# Minibinder design against a TPR repeat-containing protein from Desulfatibacillum aliphaticivorans

Target sequence: MLGKFDQAEPLYKRAMQITEKTYGRNNPNTANVLFNTGLLCYSRKEYKKAVELVAEATDIMEKTLGADHPETIRYKDNLKNLRKMMD

Starting binder: SITLEIEVPDGTVGIASANVELPDGSFAMFGFVAVEDDDDPDKLDVVATVVKGNDAVVFVVEDEEEVEVDENVTVKVVVVDKKVEIDITVR

Modelled complex:
Amino acid sequence: MLGKFDQAEPLYKRAMQITEKTYGRNNPNTANVLFNTGLLCYSRKEYKKAVELVAEATDIMEKTLGADHPETIRYKDNLKNLRKMMD
Amino acid sequence: SITLEIEVPDGTVGIASANVELPDGSFAMFGFVAVEDDDDPDKLDVVATVVKGNDAVVFVVEDEEEVEVDENVTVKVVVVDKKVEIDITVR
Repeated sequence: MLGKFDQAEPLYKRAMQITEKTYGRNNPNTANVLFNTGLLCYSRKEYKKAVELVAEATDIMEKTLGADHPETIRYKDNLKNLRKMMD
Repeated sequence: SITLEIEVPDGTVGIASANVELPDGSFAMFGFVAVEDDDDPDKLDVVATVVKGNDAVVFVVEDEEEVEVDENVTVKVVVVDKKVEIDITVR
């Protein structure tokens, strides 16, 4: 079963609200929600917005964890792969 | 195969992601978000978003779901006691 597709967006919005309240905007957990929101935008064919969200998430990871951190590297790879899938 | 695990303490959210290179050289990206259910805070709702090429699959899981994204990719999500186990199988 493909589940309750129409419930996805409210759940992502609630996740973002909780994360920003708990951790603030410049935090790896907030970057994680932005990445997931980017994938949802991609699923809705909002490709430019998806890339913008994942790029923002990647920037937050770099600023908070540093460029050499494994998670920052993974997010840079995610952004690269997302752009490649659009080609 | 990739296994992910999310624990969601009360009043928080669970978040995970993964990406996989497929045998044909393409990529699939996976995002998972777990939040407390609106009607029952002891239960979770998990949203899975899978992006592969120009296609995507989005589904919501309350207990257990196994989805064949295509012939090469299967995602299984199991939710028990505010804990989420995710298995991604690539052929």

All structures and binding changes described here are computational predictions, not experimental observations.

## 1. Positions 51 and 56

Changing the binder's V to G at position 51 and A to H at position 56 is predicted to be very harmful. V51, on strand 4, lies against the target's L39, Y42 and M85, whereas glycine keeps no steady contact. H56 adds the target's Y42 to alanine's contact with S43. Emptying a hydrophobic site is a plausible cause, though histidine may contribute. The starting design remains the reference.

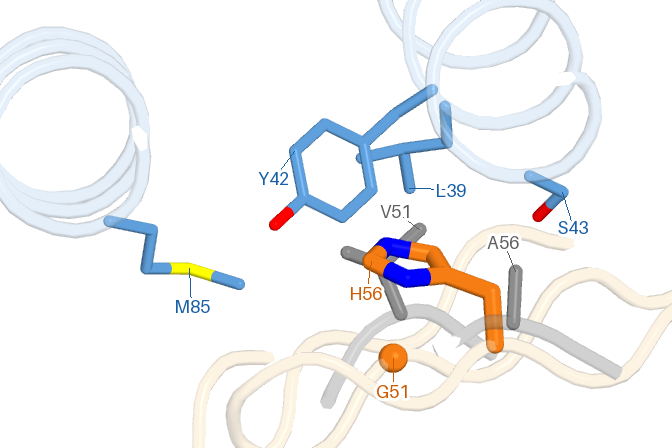
V51G and A56H beside the target's L39, Y42, S43 and M85, with old side chains gray, new ones orange and target residues blue. Throughout, dashed lines are the polar contacts of just the one model drawn; the text counts only contacts that most of the models share.

## 2. Positions 17 and 19

Predicted affinity is higher with S to N at position 17 and N to S at position 19, both on strand 2. S17 touches the target's F35 and hydrogen-bonds to R74; the longer N17 keeps both partners and also bonds to N32 and Y75. N19 only grazes the target, but S19 bonds to its N78. The binder's A16 also gains a backbone hydrogen bond to the target's N36. A better match to this polar patch probably explains the gain, which belongs to the pair. This variant becomes the reference.

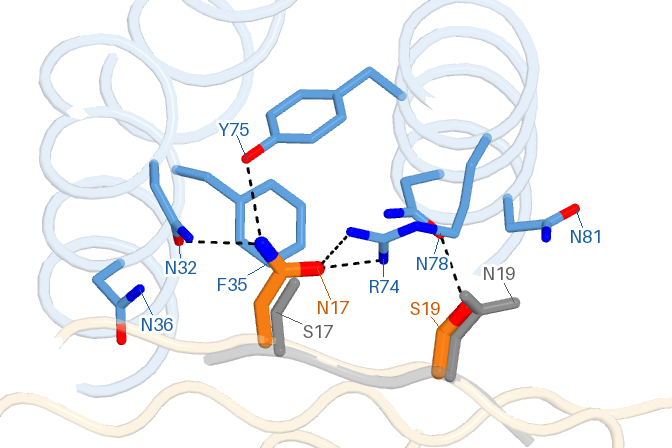
S17N and N19S near the target's N32, F35, R74, Y75 and N78.

## 3. Positions 29 and 33

Replacing M with S at position 29 and V with I at position 33, both on strand 3, is expected to reduce affinity. M29 spans the target's L39, N78, N81, L82 and M85. Serine retains L39 and hydrogen-bonds to N78 but cannot reach the rest. I33 adds the target's A15 to its Y12 and N36 contacts. Methionine's lost coverage seems the likelier cause, and neither replacement is kept.

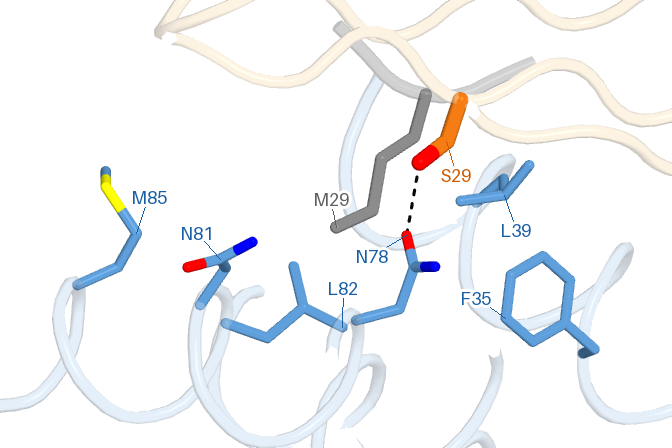
M29S with the target's L39, N78, N81, L82 and M85.

## 4. Position 29

On its own, M to I at position 29 is predicted to be deleterious. Isoleucine touches the target's F35, L39 and L82 but gives up N78, N81 and M85, and the binder's A16 loses its bond to N36. Hydrophobicity alone appears insufficient: the site seems to suit methionine's long, flexible chain. M29 stays.

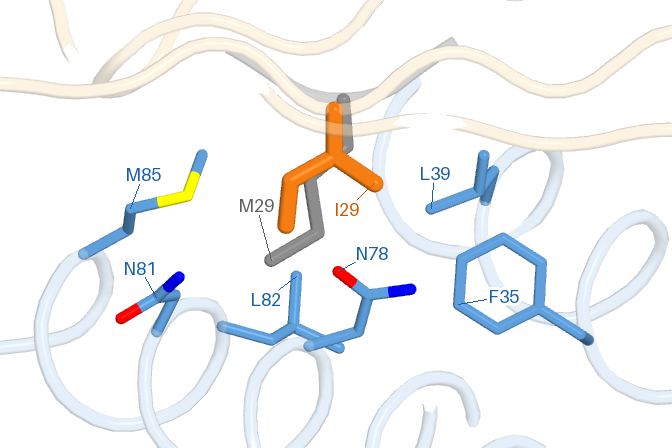
M29I among the target's F35, L39, N78, L82 and M85.

## 5. Positions 29 and 49

Combining M to I at position 29 with T to I at position 49 gives lower predicted affinity. I29 again has limited reach, here meeting the target's F35, L39 and M85. On strand 4, I49 trades threonine's hydrogen bond to the target's Y12 for nonpolar contact with Y12 and L40, while keeping L39. Given variant 4, I29 could account for the loss. The reference stands.

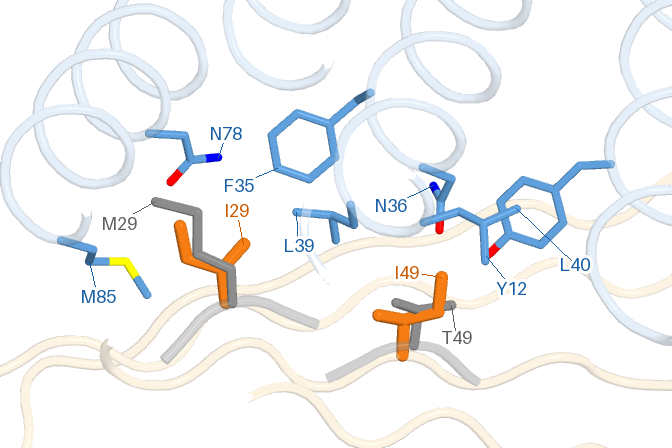
M29I and T49I with the target's Y12, F35, L39, L40 and M85.

## 6. Positions 15 and 17

The replacements I to P at position 15 and N to S at position 17 are predicted to be harmful. Proline keeps isoleucine's contacts with the target's N32 and V33, but it lacks a backbone NH and generally fits strands poorly. S17 retains the target's F35 and R74 while losing the bonds to N32 and Y75. Either effect could matter, and both replacements are dropped.

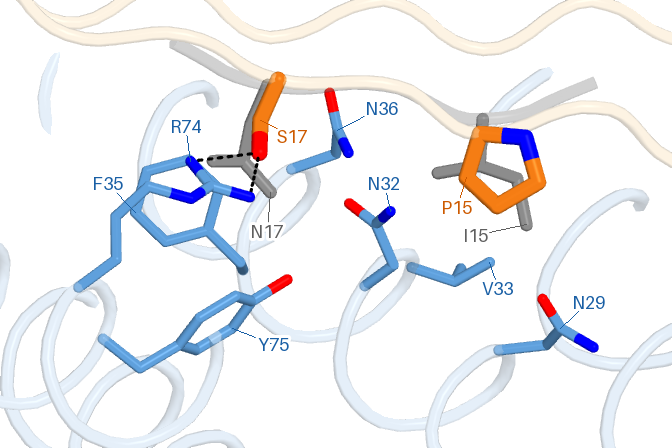
I15P and N17S facing the target's N32, V33, F35, R74 and Y75.

## 7. Positions 54 and 56

With N to Q at position 54 and A to V at position 56, predicted affinity is lower. Loop position 54 only skims the target around Y42 and Y47 in either form. V56, on strand 5, adds the target's Y42 to its S43 contact, as histidine did in variant 1. The contacts do not explain the loss, although both results would fit limited room at position 56. The reference is unchanged.

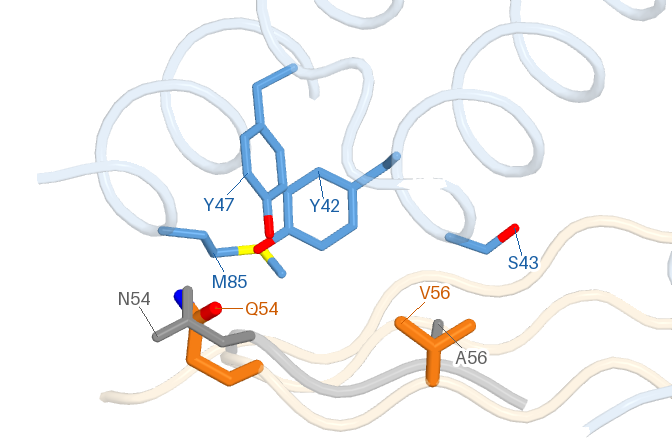
N54Q and A56V near the target's Y42, S43, Y47 and M85.

## 8. Positions 15 and 35

Introducing I to R at position 15 and V to A at position 35 is expected to reduce affinity sharply. Arginine still meets the target's N32 and V33 and adds a hydrogen bond to N29. On strand 3, V35 covers the target's L11, R14 and A15, while alanine reaches only L11. Lost nonpolar cover, a charge beside the target's V33, or both may outweigh the new bond. Neither is carried forward.

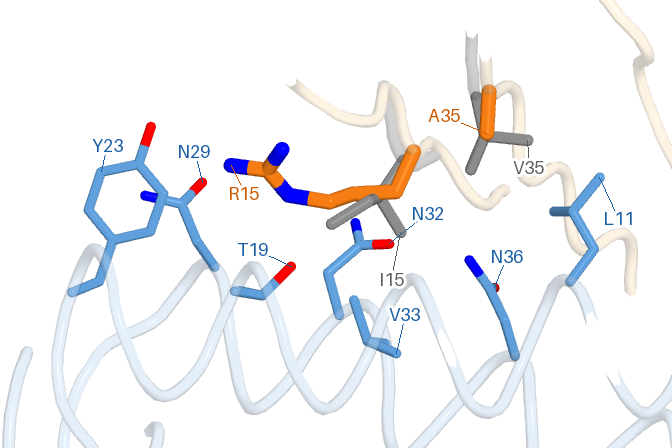
I15R and V35A with the target's L11, N29, N32 and V33.

## 9. Positions 49 and 51

Changing T to S at position 49 and V to I at position 51 is predicted to be neutral. Serine preserves the hydrogen bond to the target's Y12 and the contact with L39. Isoleucine meets the same target residues as valine: L39, Y42 and M85. These conservative replacements seem to do the same jobs, and the reference is retained.

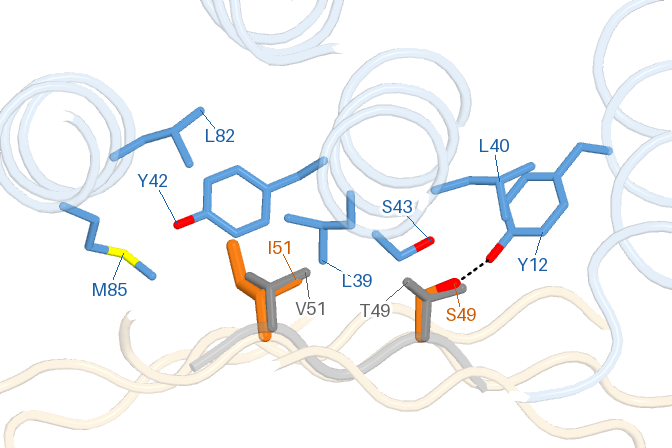
T49S and V51I against the target's Y12, L39, Y42 and M85.

## 10. Positions 31 and 52

Predicted affinity is far lower with G to Q at position 31 and K to W at position 52. G31, on strand 3, makes only slight contact; glutamine meets the target's F35 and hydrogen-bonds to N32 and N36. Meanwhile, the binder's A16 loses its bond to N36, and N17 its bond to N32. Position 52 hardly reaches the target's M85 before or after. Glutamine may crowd out existing bonds, though tryptophan's share is unknown. Both are discarded.

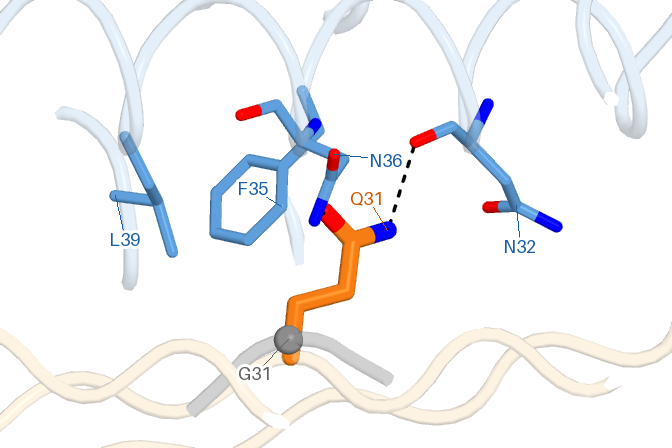
G31Q beside the target's N32, F35, N36 and L39.

## 11. Position 49

Alone, T to I at position 49 is predicted to be harmless. The hydrogen bond to the target's Y12 disappears, isoleucine rests against Y12, L39 and L40, and the binder's V58 loses touch with L40. The bond therefore appears dispensable, which supports I29 as the liability in variant 5. With no gain, T49 stays.

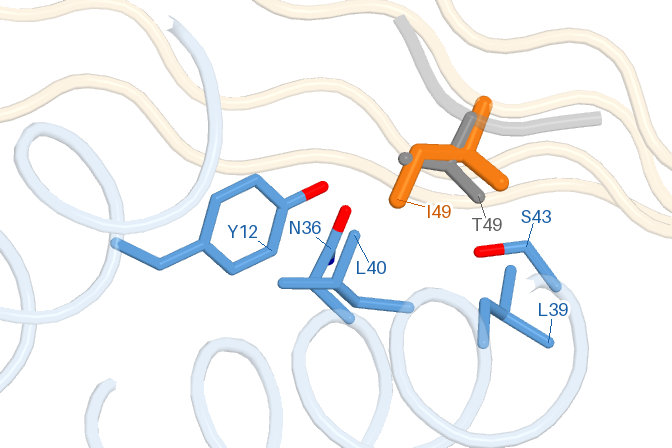
T49I with the target's Y12, L39 and L40.

## 12. Positions 15 and 17

Replacing I with E at position 15 and N with L at position 17 is predicted to be deleterious. Glutamate keeps the contacts with the target's N32 and V33 but brings a charge with no salt bridge. Leucine touches the target's F35 and Y75, yet can bond to R74 only through its backbone, and the binder's A16 loses its bond to N36. As in variant 6, a thinner polar network may contribute, but position 15 changes too. The reference holds.

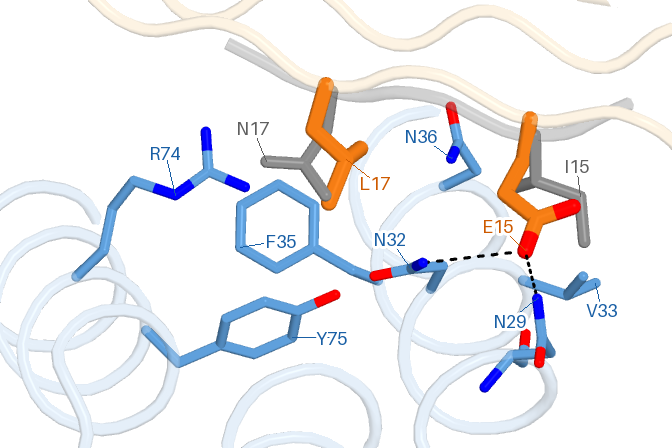
I15E and N17L near the target's N32, V33, F35, R74 and Y75.

## 13. Positions 27 and 51

The pairing of F to I at position 27 and V to I at position 51 is expected to leave affinity about the same. I27, on strand 3, touches the target's N81 just as phenylalanine does, so the ring seems unnecessary. I51 again covers the target's L39, Y42 and M85. Neither is adopted.

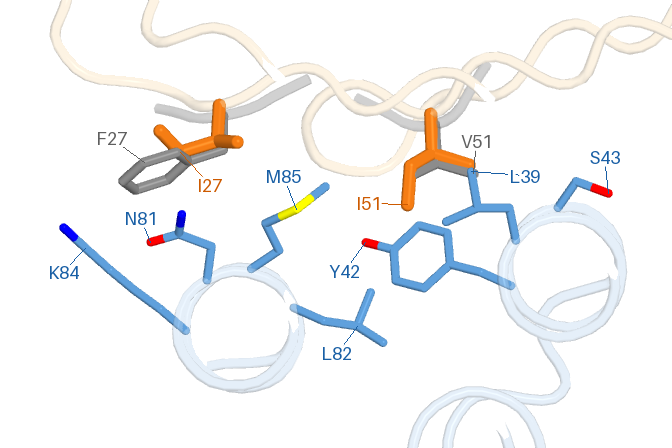
F27I and V51I with the target's L39, Y42, N81 and M85.

## 14. Positions 49 and 65

Predicted affinity is essentially unchanged by T to V at position 49 and E to A at position 65. Valine has threonine's shape without the hydroxyl, so it loses the bond to the target's Y12 while touching L39 and L40. Position 65, on strand 6, has no lasting target contact in either form. The reference stays as it is.

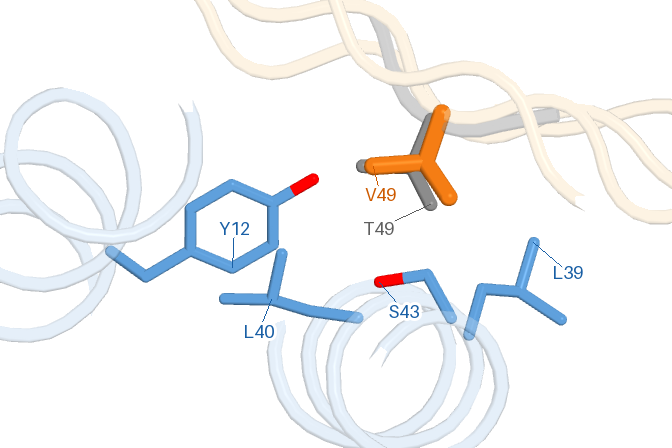
T49V near the target's Y12, L39 and L40.

## 15. Position 74

Changing the binder's T to S at position 74 is predicted to be neutral. Neither side chain makes steady contact with the target from this site on strand 7, which probably explains the indifference. T74 is retained.

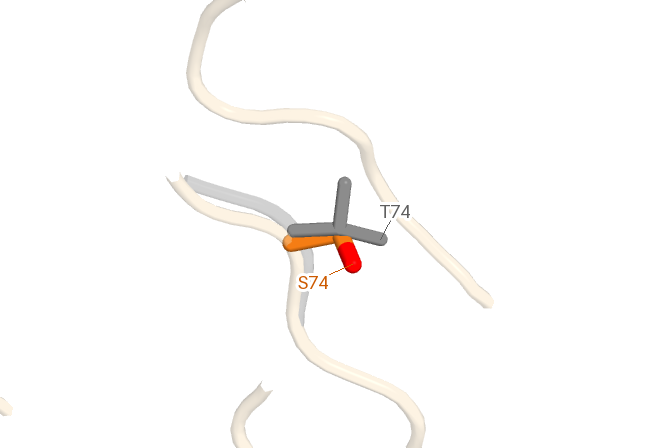
T74S, with no target residue close enough to be drawn.

## 16. Position 32

The binder's F to L replacement at position 32 is predicted to be harmless. This strand 3 residue hydrogen-bonds to the target's N36 through its backbone, which leucine does equally well. Minor contacts shift elsewhere with no apparent net effect, and F32 stays.

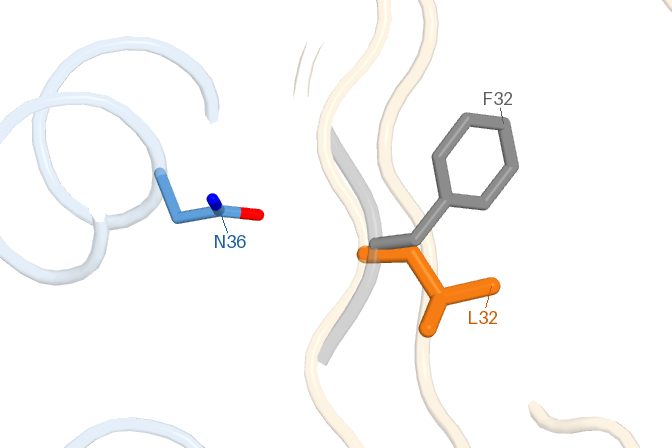
F32L beside the target's N36.

## 17. Position 47

Replacing V with A at position 47, on strand 4, is expected to enhance affinity. Despite its smaller size, alanine still touches the target's A8, L11 and Y12. The binder's V33 moves its contact from the target's N36 to L11 and A15 while keeping Y12, and N17 bonds to N36 instead of N32. One reading is that the smaller side chain lets the sheet settle more comfortably against the target's helices. This variant becomes the reference.

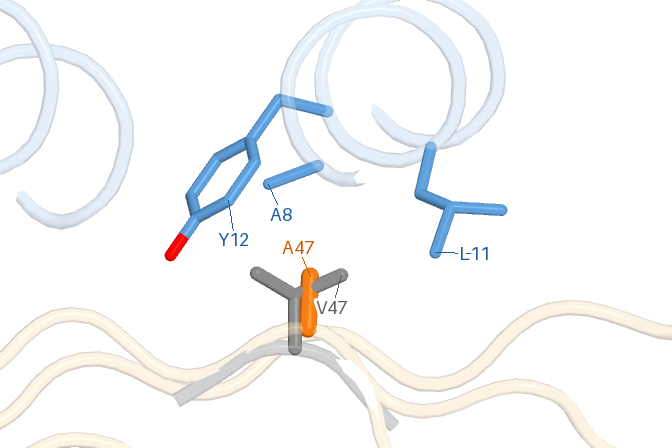
V47A facing the target's A8, L11 and Y12.

## 18. Positions 30 and 60

Changing F to P at position 30 and V to A at position 60 is predicted to be very harmful. Position 30 makes little contact in either form, but proline may distort strand 3. On strand 5, A60 keeps the target's Q7 and A8 and gains a backbone bond to K4, but loses L11. The binder's A16 and N17 both lose their bonds to the target's N36, although S19 gains bonds near N78 and N81. A disturbed sheet and lost nonpolar contact are both plausible causes, and neither replacement is kept.

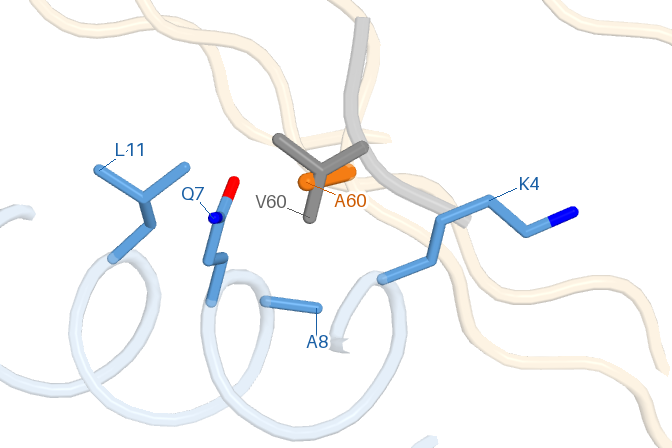
V60A near the target's K4, Q7, A8 and L11.

## The final design and what the target favors

The best design is variant 17, carrying S to N at position 17, N to S at position 19 and V to A at position 47. Its predicted affinity is far higher than the starting design's, and its interface is modelled with confidence.

Final binder: SITLEIEVPDGTVGIANASVELPDGSFAMFGFVAVEDDDDPDKLDVAATVVKGNDAVVFVVEDEEEVEVDENVTVKVVVVDKKVEIDITVR

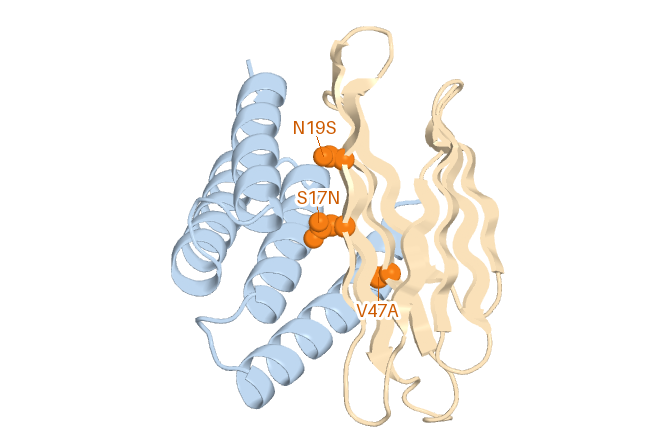
The final complex, with the target pale blue, the binder pale orange and the side chains that differ from the start as orange spheres.

The predictions favor a sheet whose side chains closely fit the target's helices. Around the target's L39, Y42, L82 and M85, they favor the long methionine at binder position 29 and valine or isoleucine at 51. Against the target's A8, L11, Y12 and A15, they prefer a small alanine at 47 alongside the valines at 33, 35 and 60. Near the target's N36, R74, Y75 and N78, they favor the polar pair N17 and S19. The binder's A16 and F32 make backbone bonds to the target's N36, and D38 forms a salt bridge with R14 that no variant tests.

Position 49 accepts threonine, serine, valine or isoleucine, and the replacements tried at 27, 32, 65 and 74 appear harmless.

The clearest thing to avoid is shortening or branching M29. Evidence from paired replacements also argues against proline in the strands, charge in place of I15, added bulk at 31 or 56, and trimming the valines at 35, 51 or 60. A new hydrogen bond is no guarantee of higher predicted affinity, especially when existing contacts are lost along the way.